Side-chain chemistry of a nanobody against a Legionellales notch-like protein

The site on the neurogenic locus notch like protein from Legionellales posed a mixed chemical problem. Its helices and loops presented leucine, isoleucine and tyrosine among acidic and basic residues, so a binder had to cover nonpolar surface while leaving charged groups either water or a partner. All structures and binding outcomes described here were computed rather than measured.

Target sequence: MIKKILLAVTTYLFAFSAFAASSSCPKAMPTDTLLFCNSFKVAARCYCTSSGLPAGLCQNVDEIYLRMIIIYKTLENACHSQKYTGEQDCLDNWRCYLYGGIDSQNRICSSNYTSCPKE

Starting nanobody (VHH) sequence: EVQLVESGGGVVQPGGSLRLSCAASGSISRFNNMAWYRQAPGKQRELVALIIFRGITYSADSVKGRFTISRVNAKDTVYLQMNSLRPEDTALYYCYMVDQSRRGSTEYWGQGTLVTVSS

Backbone model:
């Protein structure tokens, strides 16, 4: 069970990197724009399904985050393993989505100092 | 620097209950990942339960329905309620928290509290 889950997520991240590098999924809008939260949800779900996971496992962005943390423990480890954007963009997007605040470029996340609205 | 102190471990009979506490020396409202891990003698450390993002929780299959993770931000404390304890639950239980920042995640581990379920 654990071996199969780890293999699936490893394949997910490698397949995600291979397929997402061809720009098959939309990119999130910048973190300080009004459309960031919705566009990031769309992008995250697209990368999830493009990695080969069933669509049912990719419907909720919070569940996508949970799976990343179960496997990688930290967002940095997950973003280091994913190549759908630059590693820093991955970190900025998830941190703005999760907490809001100020990203690595000193931009104020569009959700201000709170998480993006739940789906 | 946040310090984590576990308490509530002890010796219980099979079928008994314990509540583990993890007191943080600082505010936990900013942590995005809070978890309990356990390590039995001769085994690798394993995830038991995780609470993330808006209070969404996960429990490992081996403890699902028996163990519940929760947090009380006003007390800066994370709990693990353990019910219907079994001898295989005997382990050193560790509190784990991740604090996100613009530079990266900081991982914090407690020292562990021993739970022994004697048959």
């Amino acid at each position: 069970m654990i071996k199969k889950i780890l293999l699936a997520v490893t394949t997910y991240l490698f397949a995600f990197s291979a397929f997402a590098a061809s720009s098959s999924c939309p990119k999130a809008m910048p973190t300080d724009t009004l459309l960031f939260c919705n566009s990031f949800k769309v992008a995250a779900r697209c990368y999830c399904t493009s990695s080969g996971l069933p669509a049912g496992l990719c419907q909720n962005v919070d569940e996508i985050y949970l799976r990343m943390i179960i496997i990688y423990k930290t967002l940095e480890n997950a973003c280091h393993s994913q190549k759908y954007t630059g590693e820093q963009d991955c970190l900025d997007n998830w941190r703005c989505y999760l907490y809001g605040g100020i990203d690595s470029q000193n931009r104020i996340c569009s959700s201000n100092y709170t998480s993006c609205p739940k789906e | 620097e946040v310090q984590l102190v576990e308490s509530g471990g002890g010796v219980v009979q099979p079928g008994g209950s314990l509540r583990l506490s993890c007191a943080a020396s600082g505010s936990i409202s900013r942590f995005n990942n809070m978890a309990w891990y356990r390590q039995a003698p001769g085994k690798q450390r394993e995830l038991v339960a995780l609470i993330i993002f808006r209070g969404i929780t996960y429990s490992a299959d081996s403890v699902k329905g028996r163990f519940t993770i929760s947090r009380v931000n006003a007390k800066d404390t994370v709990y693990l309620q353990m019910n219907s304890l079994r001898p295989e639950d005997t382990a050193l239980y560790y509190c784990y928290m991740v604090d996100q920042s613009r530079r990266g995640s900081t991982e914090y581990w407690g020292q562990g509290t021993l739970v022994t379920v004697s048959s």

Residues are numbered sequentially along each chain, without an antibody numbering scheme. Of the binder's three variable loops, CDR1 started near target Y65 and Y99, CDR2 lay across target L66, I69 and I70, and CDR3 ran past target T74, E76 and R95. Each variant was made from the best design at that point, called the working design, and compared with it.

The first variant changed E to K at position 107 in CDR3 and was predicted to bind far more weakly than the starting design. The glutamate had rested against target T74, whereas the lysine variant could not be placed reliably. Repulsion from nearby target K73 was a plausible cause, though only an inference. E107 was retained.

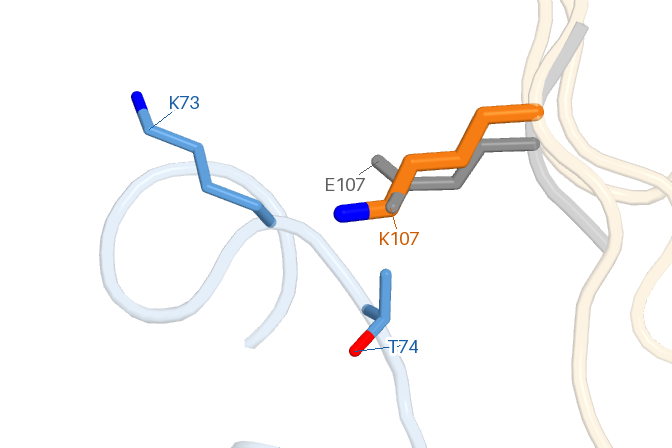
E to K at position 107 beside target K73 and T74, with the old side chain gray, the new one orange and target residues blue. In every panel, a dashed line is a polar contact in that particular model; a bond that most other predictions lack is treated as absent in the text.

The variant with I to T at position 56 in CDR2 was predicted to engage the target more strongly, and it became the working design. Isoleucine had lain against target D62, while threonine met target L66. Binder R54 also gained contact with target L98 and a backbone hydrogen bond to target K118. Removing nonpolar bulk from beside an aspartate may have let the loop settle better.

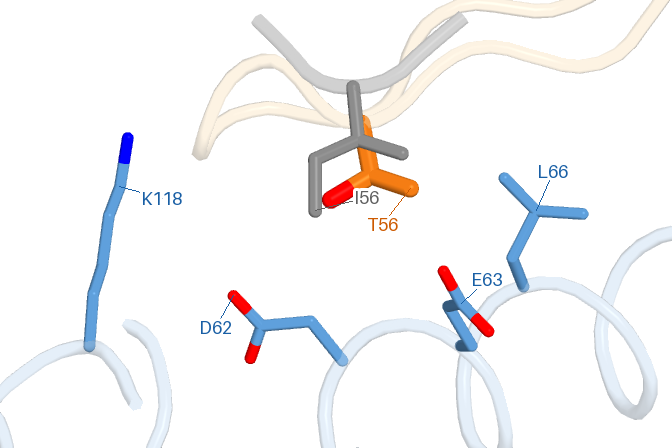
I to T at position 56, with target D62, E63, L66 and K118.

For R to D at position 54 in CDR2, the computed consequence was much worse binding. The arginine had formed a salt bridge with target D62, hydrogen bonded to the backbone of target Y97 and C116, and lain against target L98 and K118. Aspartate gave no dependable binding arrangement and was dropped. It probably lacked the reach for those partners, and it carried the same charge as target D62.

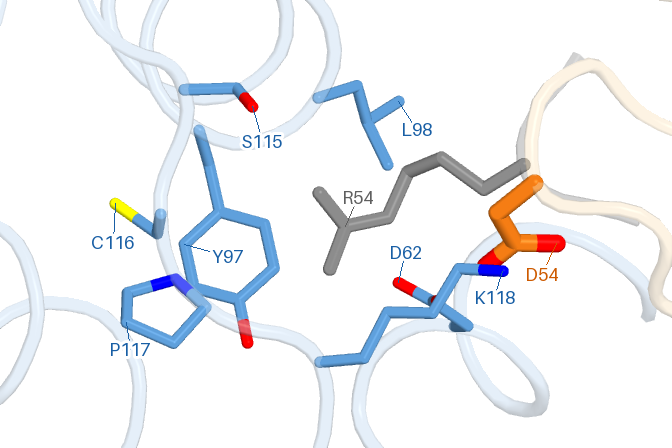
R to D at position 54, laid onto the earlier design's pose, with target D62, Y97, L98, C116 and K118.

With S to P at position 105 in CDR3, predicted affinity stayed about where it was. Serine had hydrogen bonded to target E76 through both side chain and backbone. Proline, which cannot donate such bonds, fitted against target T74 and E76, and binder R102 gained a hydrogen bond to the backbone of target I102. Gains and losses apparently balanced, and the working design kept its serine.

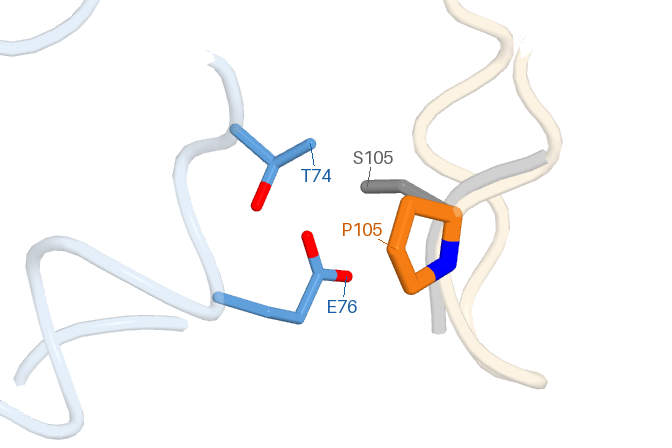
S to P at position 105, with the old binder laid onto the new pose beside target T74 and E76.

A variant with G to S at position 104 in CDR3 was predicted to bind about as strongly as the working design. Glycine had only grazed target E76, and serine made similarly faint contact with target E76 and R95. A new backbone hydrogen bond from binder R102 to target R95 brought no evident advantage, and the edit was set aside.

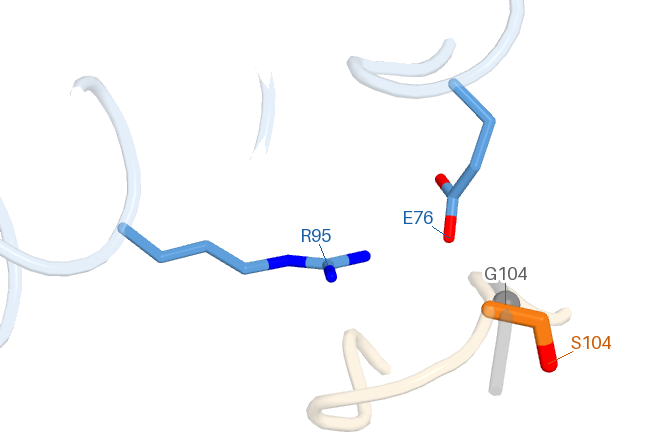
G to S at position 104, with target E76 and R95.

The next variant combined F to L at position 53 in CDR2 with Y to W at position 96, G to Q at position 104 and S to R at position 105 in CDR3. Its modelled engagement faded sharply, and it was discarded. Binder L53 still met target Y99, W96 remained peripheral, and Q104 found no lasting partner. Binder R105 formed a salt bridge with target E76, but binder E107 lost contact with target T74. The new charge pair was therefore insufficient, although no single edit could be blamed.

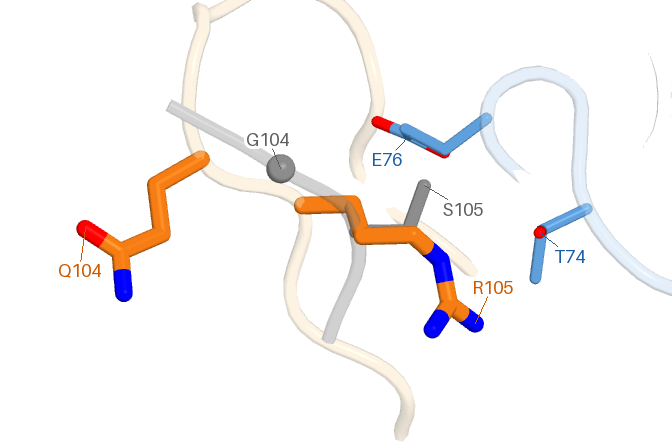
S to R at position 105 and G to Q at position 104, with target T74 and E76.

For N to Q at position 32, I to L at position 52, R to L at position 54 and R to N at position 102, spread over all three loops, predicted binding worsened. Binder Q32 bonded to the backbone of target L75, where asparagine had bonded to target Y99. Binder L52 stayed on target Y65 and L66, and N102 remained marginal. Binder L54 lost the arginine's salt bridge and hydrogen bonds, a likely contributor that this combination did not isolate. None of the edits was kept.

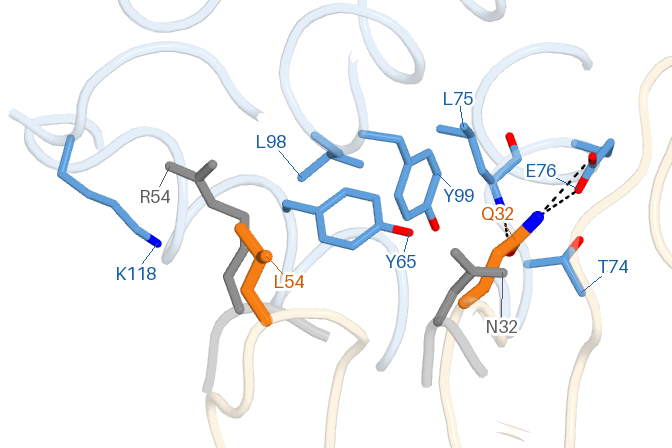
R to L at position 54 and N to Q at position 32, with target Y65, L75, L98, Y99 and K118.

With R to M at position 54 alone, computed affinity fell steeply. The variant had no reliable placement on the target, and arginine stayed. Methionine is long and flexible, but it can neither pair with target D62 nor donate side-chain hydrogen bonds to the target backbone. This suggested that the position needed arginine's polar tip as well as its length.

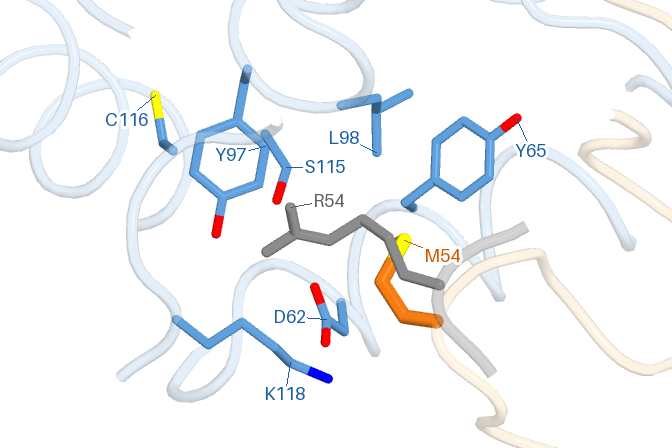
R to M at position 54, with target D62, Y97, L98, C116 and K118.

A variant carrying F to V at position 53, Y to F at position 58, R to Y at position 102 and S to M at position 105 was predicted to bind more weakly and was not kept. In CDR2, V53 still met target Y99, and F58 still covered target L66 and I70. In CDR3, Y102 settled against target D103 and S104, while M105 touched target E76 without serine's hydrogen bonds. Binder L47 and T56 lost contact with target I70 and L66, respectively, so looser coverage of that nonpolar patch may have outweighed the gains.

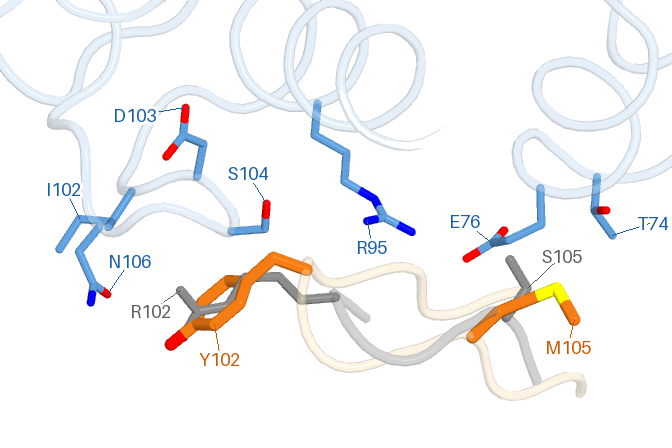
R to Y at position 102 and S to M at position 105, with target T74, E76, R95, D103 and S104.

The variant with F to I at position 31 in CDR1 was predicted to engage the target far more strongly, and it became the working design. Phenylalanine had found no consistent partner, whereas isoleucine sat against target Y99. The smaller, branched side chain apparently fitted that ring well enough to outweigh the packing lost by binder N32, N33 and R54.

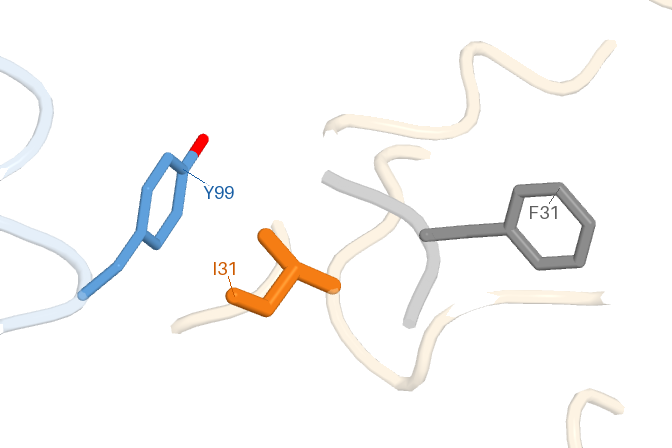
F to I at position 31, with target Y99.

For I to L at position 31, Y to T at position 58, G to N at position 104 and S to G at position 105, the computed consequence was much worse binding, and the working design stood. Binder L31 still reached target Y99, and N104 only brushed target E76. Binder T58 kept target L66 but lost I70, and G105 gave up the hydrogen bonds to target E76. Shrinking those side chains plausibly cost more than a new hydrogen bond from binder T56 to target D62 returned, though the effects could not be separated.

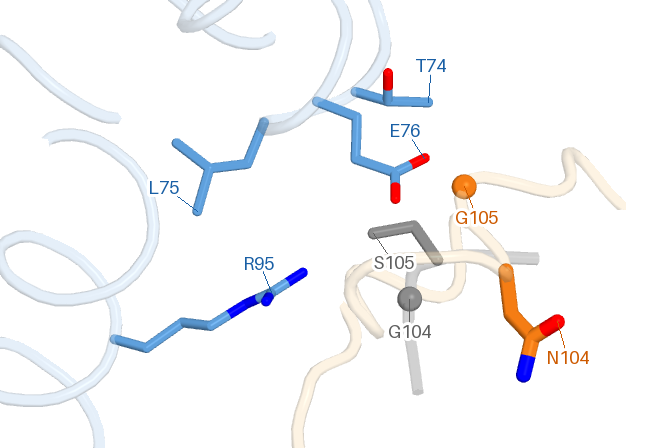
S to G at position 105 and G to N at position 104, with target T74, L75, E76 and R95.

With S to E at position 101 in CDR3, predicted affinity was about unchanged. Both side chains only skimmed target R95, so placing an opposite charge in the neighbourhood did not produce a salt bridge. The working design remained as it was.

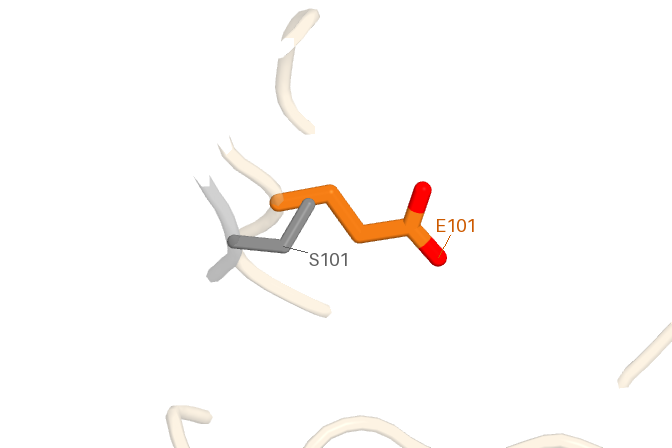
S to E at position 101, with no target residue close enough to be drawn.

A variant combining Q to E at position 100, S to E at position 101, G to S at position 104 and S to P at position 105 was predicted to bind more strongly, and all four edits entered the working design. Binder Q100 had leaned on target Y99, whereas E100 hydrogen bonded to the backbone of target L75. The backbones of binder E100 and E101 bonded to target R95, binder S104 stayed peripheral, and P105 rested on target T74 and E76. Binder V98 also reached target T74, and binder R103 formed a salt bridge with target D92, suggesting that CDR3 had reseated. The edits at 101, 104 and 105 had each been neutral in earlier designs, but E100 was never tried alone, so the gain belonged to the set.

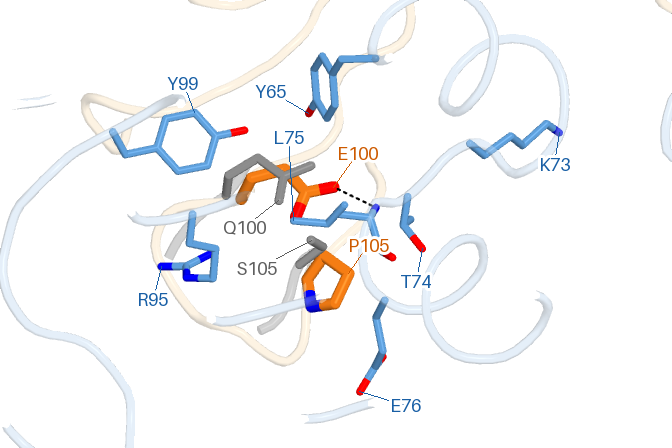
Q to E at position 100 and S to P at position 105, with target T74, L75, E76, R95 and Y99.

The variant with T to I at position 56, E to Q at position 100, S to G at position 104 and P to S at position 105 showed much weaker modelled engagement and was discarded. Among these restored starting residues, I56 returned to target D62, Q100 returned to target Y99, and S105 regained its hydrogen bonds to target E76. The bonds from binder positions 100 and 101 to target L75 and R95 disappeared, as did the salt bridge to target D92. This supported the earlier gains without apportioning them.

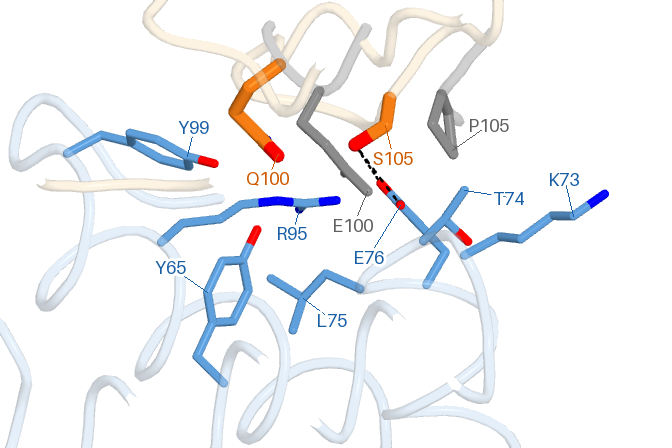
E to Q at position 100 and P to S at position 105, with target T74, L75, E76, R95 and Y99.

For I to F at position 31, predicted binding worsened, and isoleucine stayed. Phenylalanine again failed to hold any target contact. Binder N32 recovered its interactions with target Y99, but binder R103 lost its salt bridge to target D92. The preference for isoleucine thus persisted with the altered CDR3.

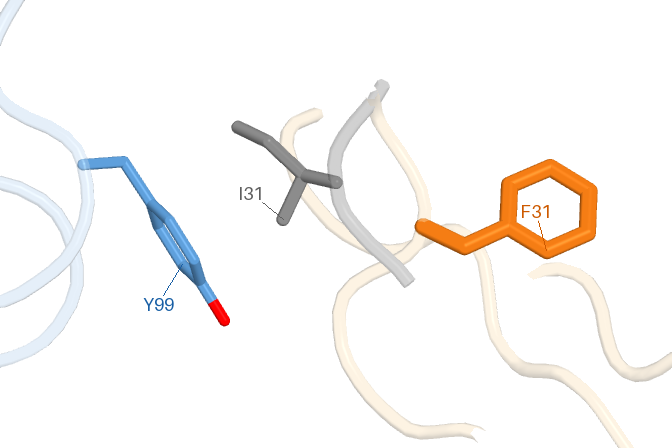
I to F at position 31, with target Y99.

With R to S at position 54, computed affinity fell sharply, and arginine was retained. Serine scarcely reached target D62 and K118 and made none of the arginine's bonds, while binder E100 and E101 lost their backbone bonds to target R95. A small polar group apparently could not replace a long, positively charged one.

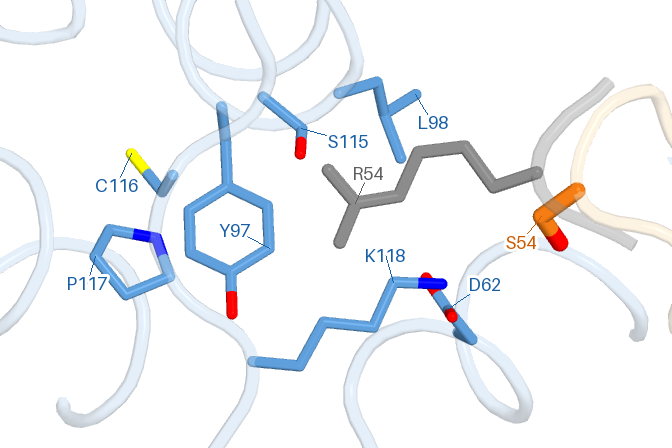
R to S at position 54, with target D62, Y97, L98, C116 and K118.

The best design overall differed from the start by carrying I31, T56, E100, E101, S104 and P105. It was predicted to bind far more strongly than the starting nanobody, with a confidently modelled interface.

Final sequence: EVQLVESGGGVVQPGGSLRLSCAASGSISRINNMAWYRQAPGKQRELVALIIFRGTTYSADSVKGRFTISRVNAKDTVYLQMNSLRPEDTALYYCYMVDEERRSPTEYWGQGTLVTVSS

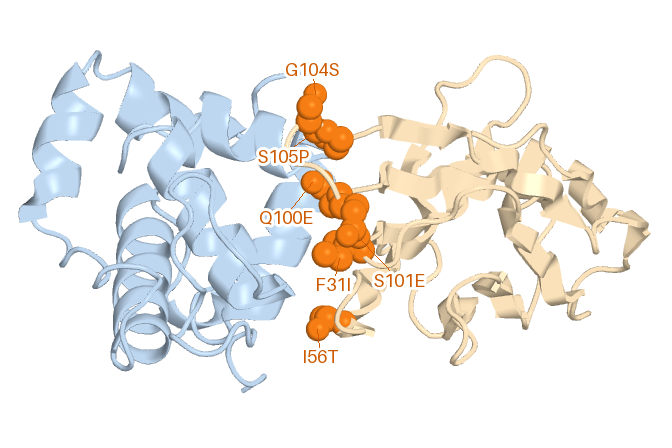
The final complex, with the target pale blue, the binder pale orange and side chains that differ from the start as orange spheres.

The predictions most consistently favored arginine at binder position 54, where it paired with target D62 and reached the backbone of target Y97 and C116. They favored isoleucine over phenylalanine at 31, against target Y99, and threonine over isoleucine at 56, beside target L66. Binder L47, L50, I52 and Y58 covered the nonpolar patch of target Y65, L66, I69 and I70, although none was tested alone. In CDR3, the predictions favored E100, E101, S104 and P105 together, with R103 reaching target D92 and E107 resting on target T74. They argued against replacing R54, against lysine at 107 and, less certainly, against shrinking the side chains at 58 and 105.